# Reading a minibinder's interface with ribosomal protein uL18

The surface this binder covers runs from a cluster of histidine-bearing loops to a helical face with aromatic, aliphatic and charged side chains. It belongs to the large ribosomal subunit protein uL18 of Thermococcus gammatolerans.

The target's sequence: MARGPRYRVPFRRRREGKTNYHKRLKLLKSKKPRLVVRKSLNHHIAQIIVYNPKGDRTIVSAHTRELIRDFGWKGHTGNTPSAYLLGLLIGYKAKKAGIEEAILDIGLHPPTRGSSVFAVLKGAVDAGLNVPHSEEIFPEDYRIRGEHVAEYAKALKQEDETLYRKQFGGYLVKGLEPEKLPEHFEEVKAKIIEKFEGARE

The starting binder, a helical protein of 89 residues: GFEEIYASHRRKAELLLDLLEAAVDAGDHAAVRELDFEFEALQLQVMEVFERIYLQEGDSRSPHYRRLLALNDKYKARHARLMERARRQ

The predicted pose of the binder on its target:
């Protein structure tokens, strides 16, 4: 995608040339697929990775840019609503590929309650992927649906429409009124669900 | 606190805009596009701060909201001028 200057398909390299019981022990400890979630300023990436003695294999992947390309998402790709939608997408892709369970791997990201990486987890669990978790780590539904943005937008518009248009210019140029972000979120969510559940046999 | 968020935004914005200006001066179109993208990303982050302040403090006239708005408006104006210069090249 030309708009992501540092975006590249992750090239995962395991340490080569070191074959020993450490690798075999790691295999025994990490038998389940991993749901790998990584966050940048502008997007999230999610992958289902399976350990293989000759190197990890990515089974499926999803990037928040796919939400724009394939599902008409007009919101930002680095926020909590987009993270949840990515979670739905990777969860459905995983199940379609025969992956029913995974262990969450957020790398070095702090496990802060309510953070957007846990919105990805929430979406994957909602899609039916079995990932051990505690419900308390999820962002609130109000934030997942973007109701906080809509509340801010409605109030600012009533207070000062000129400032509203300045602050929300990014939404408005895409044809999305920020006060309607929750409705747009539900629309895109339904499209993702329809694509995968409508096609499932 | 707010003062740490304010200082952090100032540092990030000034660095990005200084780099953008250098890229514009050099005619480096690829770097201009990359730095423009990074500035948009920074604007997304600061929008979340505006939202939090607004909902917590009740309106746009609160001191923290006004201070951050003045700071960010300065950077948006500089960014717009740099992008206009880049288009003329």

All structures and effects on binding here are computed rather than measured. Each step makes changes to the binder and is compared with the best design so far.

## 1. M47->Y/L55->S

On the binder's second helix, M47 rests against target Y152 and Q167, and L55 against target E151 and Y152. How does M47->Y/L55->S change affinity?

It is predicted to lower it sharply, and no reliable bound arrangement emerges. Tyrosine may crowd the site while serine withdraws hydrophobic cover, but we cannot separate the two.

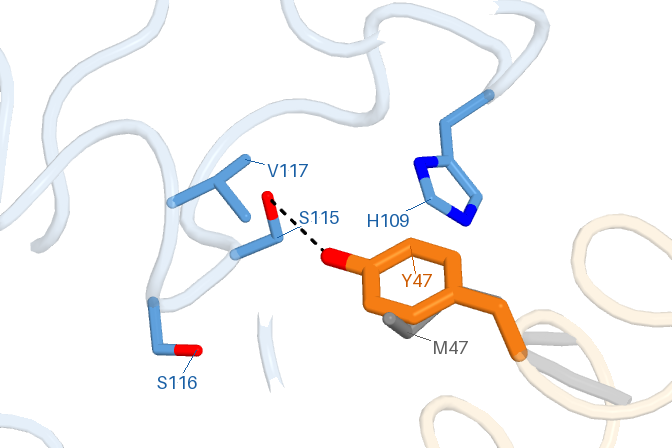
M47->Y with the old binder overlaid on the new pose, the old side chain gray, the new one orange, and target H109, S115, S116 and V117 blue. The close-ups each come from a single predicted structure, whose polar contacts are dashed; the description keeps to bonds found in a majority of the models.

## 2. E40->G/R61->K

Binder E40 has no steady partner, and R61, in a loop, only grazes target E159. Does E40->G/R61->K make the binder stickier?

No, it is modelled as about equally sticky, and we leave it aside. K61 forms a salt bridge with target E159, and G40 brushes target N42. Such a bridge may barely repay the cost of displacing water.

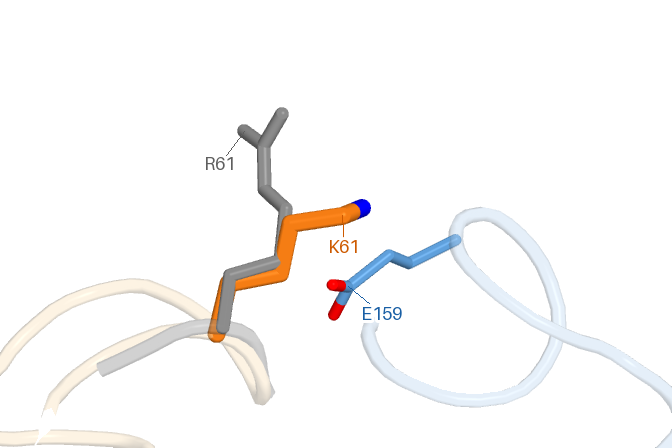
R61->K beside target E159.

## 3. E48->T/Y65->V

Binder E48 lightly touches target N79. On the third helix, Y65 lies against target Y152 and hydrogen-bonds to it and to target Q167. Would you expect E48->T/Y65->V to destabilise the complex?

Yes, severely, according to the prediction, which cannot place the binder with confidence. Valine lacks tyrosine's reach and hydroxyl, a plausible cause, though T48 may share the blame.

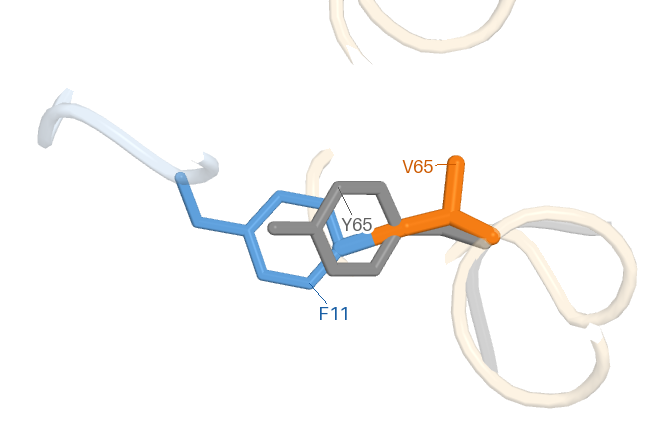
Y65->V and target F11, with the old binder overlaid on the new pose.

## 4. E34->Y/L44->S

Binder E34 makes no lasting contact, while L44 leans on target H76. Does E34->Y/L44->S give the target a stronger partner?

No, a weaker one is predicted. Y34 meets target R3, and S44 contacts target H76 and T77, hydrogen-bonding to the latter's backbone. However, binder L55 loses target E151 and Y152, which may outweigh those gains.

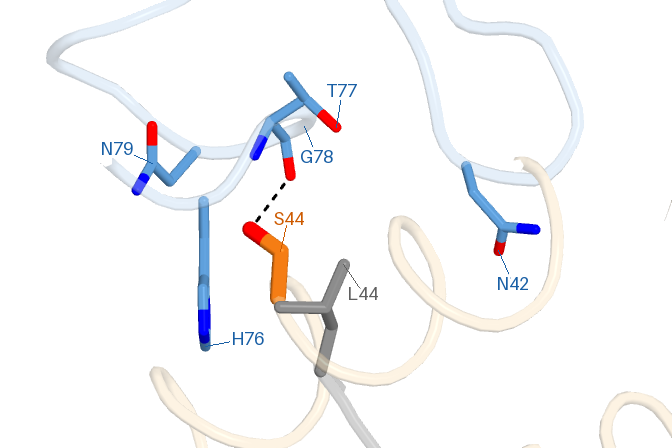
L44->S among target N42, H76, T77, G78 and N79.

## 5. L44->N/S60->E

Binder L44 touches target H76, and loop residue S60 hydrogen-bonds to target E159 through both backbone and side chain. Is it true that L44->N/S60->E leaves binding unaffected?

No, predicted binding drops steeply, with no dependable placement. Glutamate would put a negative charge beside target E159, so repulsion is a reasonable guess, although N44 could also matter.

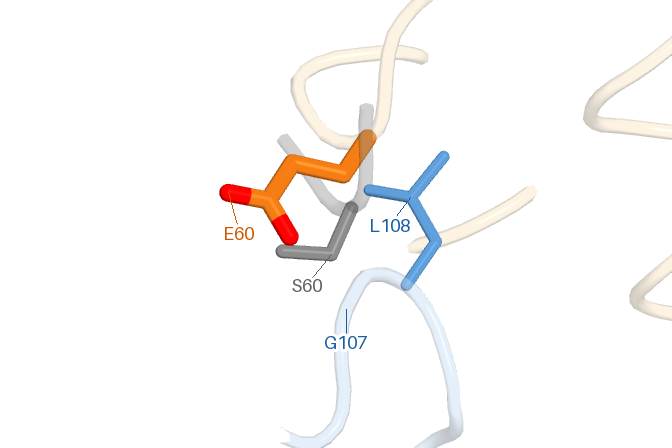
S60->E and target G107 and L108, with the old binder overlaid on the new pose.

## 6. Y65->W/D73->E

Binder Y65 hydrogen-bonds to target Y152 and Q167, and D73 forms a salt bridge with target K166. What does Y65->W/D73->E do to affinity?

Computed affinity falls a long way, and the binder's position becomes uncertain. Both changes keep the chemical class but enlarge the side chain, suggesting that exact fit matters at one site or both.

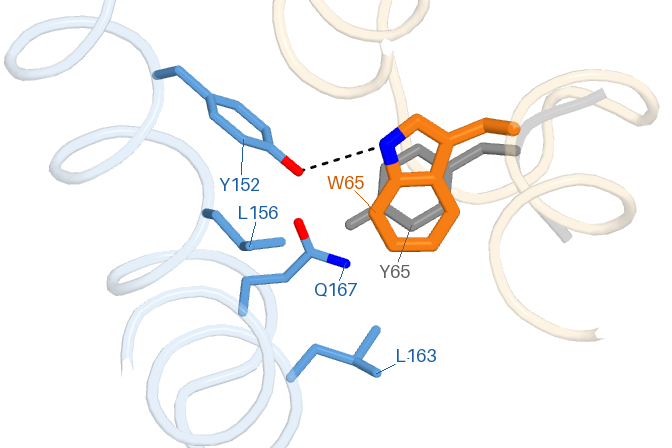
Y65->W with target Y152, L156, L163 and Q167.

## 7. F50->L/E51->A/D59->G

Binder F50 skims target Y152 and Q167, E51 lies against target H148 and Y152, and D59 sits near the like charge of target E159. Is the binder stickier with F50->L/E51->A/D59->G?

No, the prediction is about level, so the starting design stays. L50 remains peripheral, A51 keeps target Y152, and G59 has no steady contact. Binder E48 gains a hydrogen bond to target H148 while binder Y54 loses one to target A155, so gains and losses may cancel.

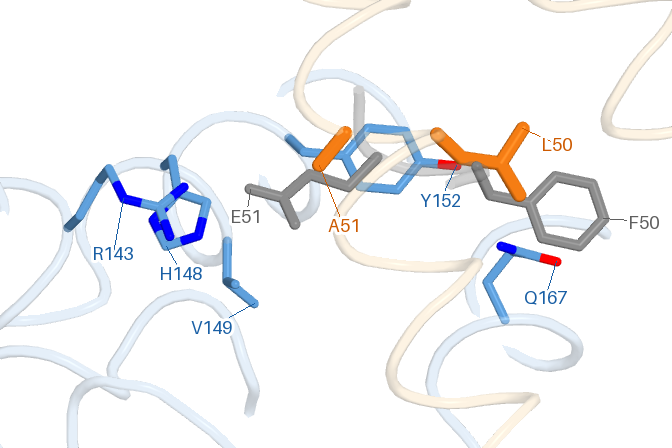
E51->A and F50->L with target R143, H148, V149, Y152 and Q167.

## 8. E38->D

Binder E38 just reaches target L41. Would you expect E38->D to destabilise the complex?

No, modelled stability is about the same, and the change is not kept. D38 settles against target L41, but a short, charged side chain probably gains little from a leucine.

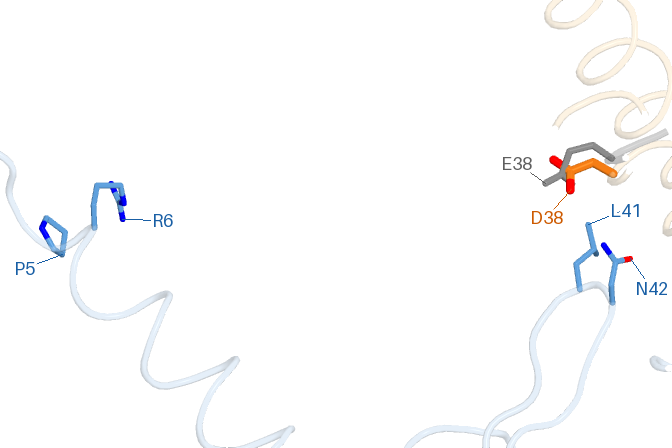
E38->D with target P5, R6, L41 and N42.

## 9. D59->G

Recall that binder D59 lies close to target E159, another acid. Does D59->G alone make a stronger partner?

Yes, a slightly stronger one in the prediction, and it becomes the best design so far. G59 hardly contacts target E159, and binder S60 loses its backbone hydrogen bond to that residue. Relief of repulsion probably supplies the small gain, which the accompanying changes in step 7 may have masked.

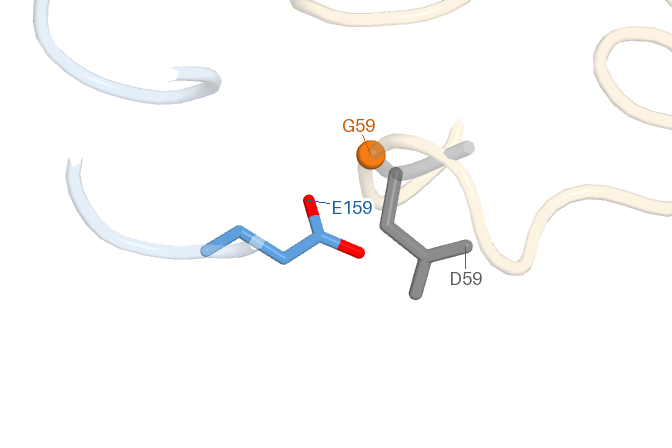
D59->G beside target E159.

## 10. R61->H/K76->W

Binder R61 grazes target E159, and binder K76 grazes target K166 and Q167. Is binding unaffected by R61->H/K76->W?

No, it is expected to drop. H61 stays marginal, and W76 finds no steady partner. The binder shifts, and its E51 loses target R143 and H148 while its L55 loses target E151. New contacts, including binder E34 with target R65, apparently fail to compensate.

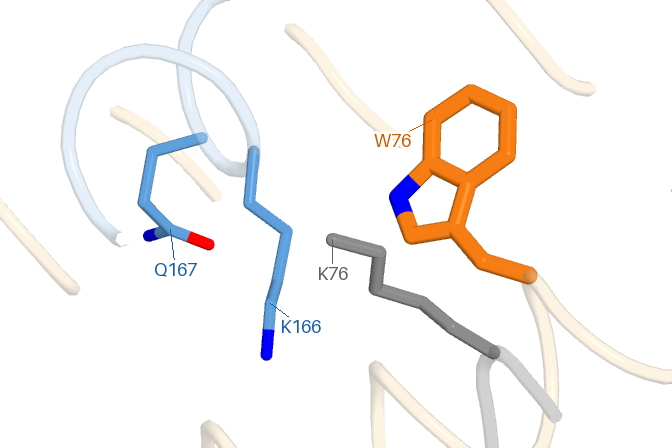
K76->W with target K166 and Q167.

## 11. E34->K/L44->T

In the best design so far, E34 still lacks a steady partner and L44 rests on target H76. How does E34->K/L44->T change affinity?

It probably lowers it greatly, and the computed complex has no trustworthy geometry. Lysine might repel target R65, which binder E34 reaches in step 10, or branched threonine might fit the helix poorly.

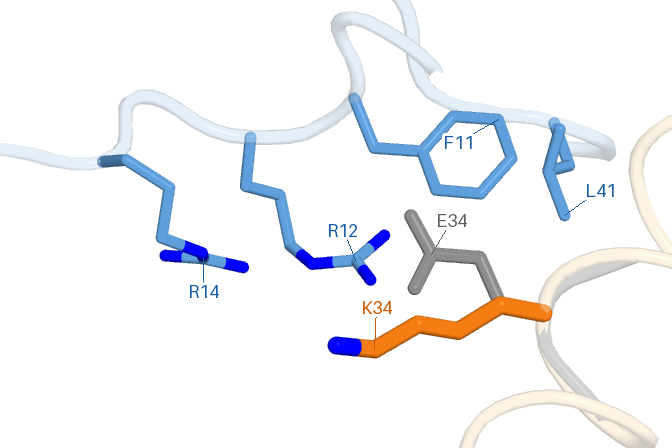
E34->K and target F11, R12, R14 and L41, with the old binder overlaid on the new pose.

## 12. F50->Y/Y65->I

Binder F50 and Y65 both press against target Y152, and Y65 also hydrogen-bonds to it. Does F50->Y/Y65->I make the binder stickier?

No, it is predicted to be far less sticky, with no convincing bound position. Valine, tryptophan and isoleucine at position 65 all accompany large losses. That points toward a need for tyrosine, although each comes with a second change.

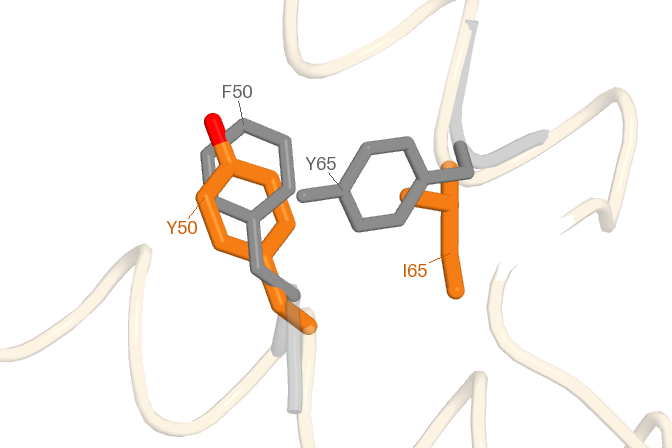
Y65->I and F50->Y, with the old binder overlaid on the new pose.

## 13. L44->G/R52->D

Binder L44 sits against target H76, and R52 has no consistent contact. Would you expect L44->G/R52->D to destabilise the complex?

No, the complex is predicted to be far more stable, and both changes carry forward. D52 forms a salt bridge with target R143, replacing the one from binder E51. G44 lightly touches the target loop from H76 to N79. The binder shifts, bringing its E34 to target R65 and its F37 to target H43 and H63.

Glycine usually costs a helix stability, but here it may allow a closer approach than serine, asparagine or threonine does. The charge reversal at position 52 could equally drive the gain.

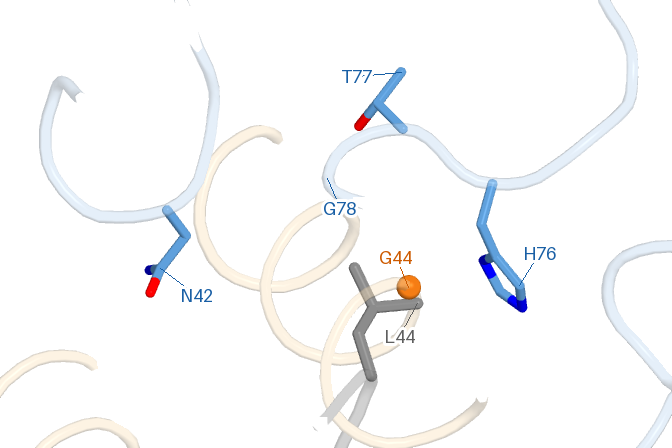
L44->G with target N42, H76, T77 and G78.

## 14. R33->D/E40->G/E51->A

Binder R33 brushes target R65, and E40 now hydrogen-bonds to target H76 and T77. Binder E51 hydrogen-bonds to target H148 and contacts target V149 and Y152. Does R33->D/E40->G/E51->A give the target a stronger partner?

Yes, a stronger one is predicted, and this becomes the best design so far. D33 forms a salt bridge with target R65, G40 skims target H76 and T77, and A51 fits against target H148 and Y152. Binder M47 gains target V149 and F168.

Turning a like charge into an opposite one is an appealing explanation, since the other two changes appear in earlier neutral steps. Those steps precede the shift in position, though, so the credit stays shared.

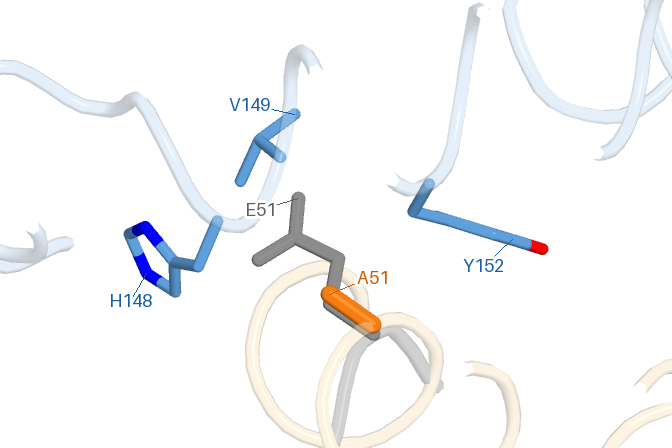
E51->A with target H148, V149 and Y152.

## 15. K12->T

On the first helix, binder K12 lies near the positive charge of target K39. Is it true that K12->T leaves binding unaffected?

Yes, predicted binding is essentially unaffected, so K12 stays. T12 grazes target N42, and binder L16 gains target L41. Two flexible lysines can probably avoid each other, leaving little repulsion to relieve.

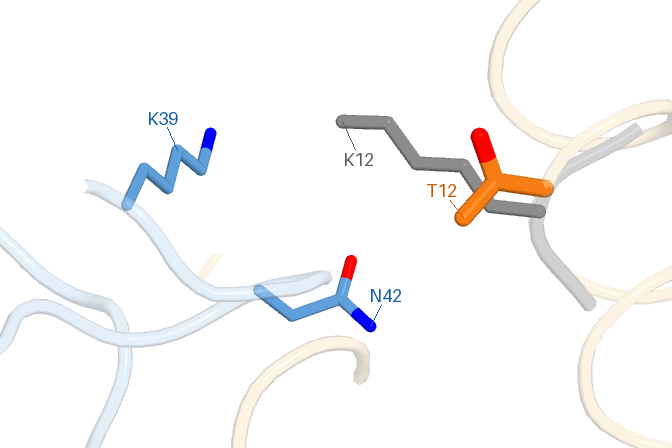
K12->T with target K39 and N42.

## 16. L16->V

Binder L16 makes only glancing contact with target L41 and N42. How does L16->V change affinity?

It is expected to leave it about unchanged, and we keep leucine. V16 nestles against target L41, but exchanging hydrophobic side chains at the interface's edge seems to matter little.

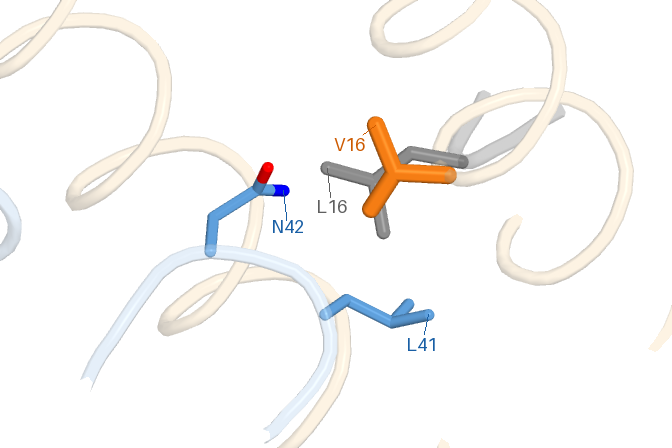
L16->V with target L41 and N42.

## 17. F50->L

The ring of binder F50 rests on target Y152. Does F50->L make the binder stickier?

No, it is modelled as about equally sticky, and F50 remains. Leucine contacts the same tyrosine, suggesting that a hydrophobic side chain serves here without being aromatic.

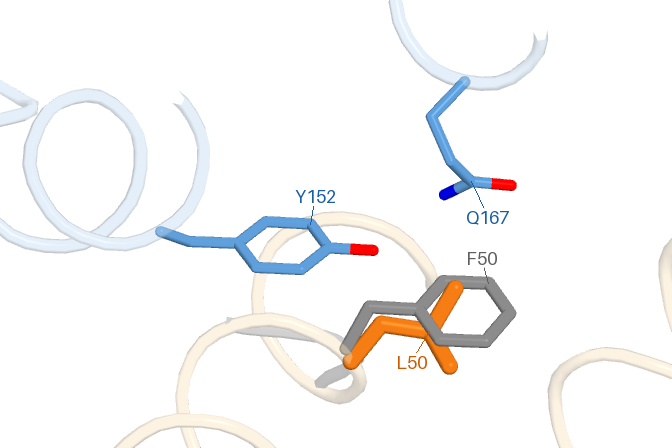
F50->L with target Y152 and Q167.

## 18. E38->L

Binder E38 now hydrogen-bonds to target S40, N42 and H43 and lies against target L41. Would you expect E38->L to destabilise the complex?

No, computed stability holds about steady, and the change is not adopted. L38 contacts target L41 and H44, while binder F37 trades target H43 for H44 and H63. Hydrophobic contact may make up for the lost hydrogen bonds.

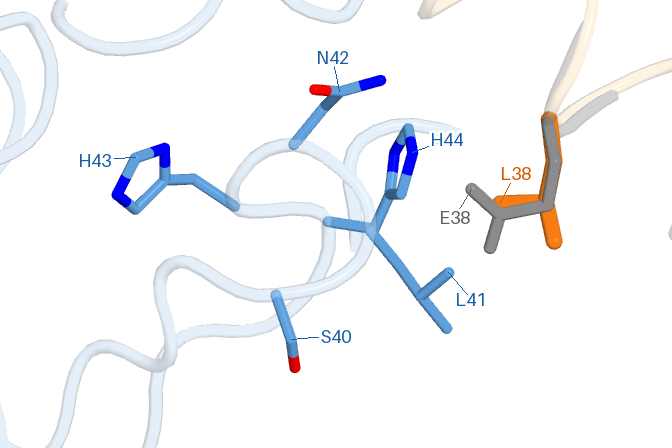
E38->L with target S40, L41, N42, H43 and H44.

## 19. G1->D/L16->V/Q43->M

Binder G1 has no steady contact, L16 brushes target L41 and N42, and Q43 leans on target H76. Does G1->D/L16->V/Q43->M make a stronger partner?

No, an equivalent one is predicted, and none of these changes is kept. D1 finds no partner, V16 meets target L41, and M43 scarcely reaches target H76. The effects are probably small or offsetting.

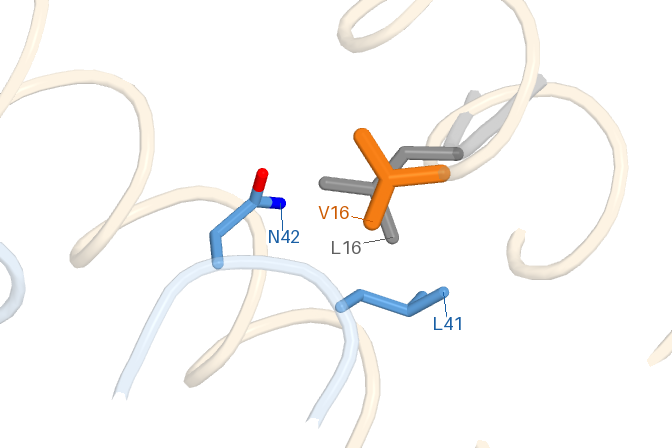
L16->V beside target L41 and N42.

## What does this target want from a binder?

The best design overall comes from step 14. It carries R33->D/E40->G/L44->G/E51->A/R52->D/D59->G and is predicted to bind far better than the start, through a confidently modelled interface.

Its sequence: GFEEIYASHRRKAELLLDLLEAAVDAGDHAAVDELDFEFGALQGQVMEVFADIYLQEGGSRSPHYRRLLALNDKYKARHARLMERARRQ

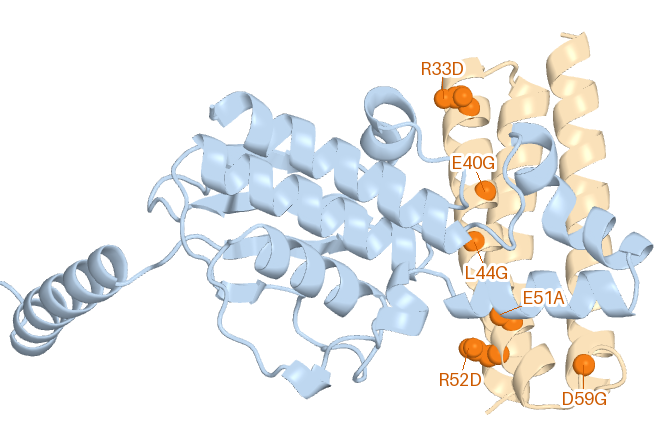
The whole final complex, with the target pale blue, the binder pale orange, and side chains that differ from the start as orange spheres.

The predictions favor hydrophobic cover around target Y152, supplied by binder M47, F50, A51, Y54, L55 and Y65. Tyrosine appears especially suited to position 65, where it both packs and hydrogen-bonds, whereas position 50 also accepts leucine. Toward the other end, binder F37 lays an aromatic ring against target H43, T64, R65 and T77.

They also favor acids facing the target's positive charges: binder D33 and E34 at target R65, binder E48 and D52 at target R143, and binder D73 at target K166. Near target E159 they prefer neutral residues, with binder G59 removing a charge and binder S60 and Y54 offering hydrogen bonds. Opposite the target loop from H76 to N79, the favored design has glycines at positions 40 and 44, though neither is tested alone. Binder positions 12, 16 and 38 tolerate the alternatives tried.

The predictions argue against replacing Y65, pairing a bulkier residue at 47 with a small polar one at 55, putting serine, asparagine or threonine at 44, or placing like charges near target R65 and E159. These warnings rest mostly on combined changes, so each is firmer for the combination tried than for any single residue.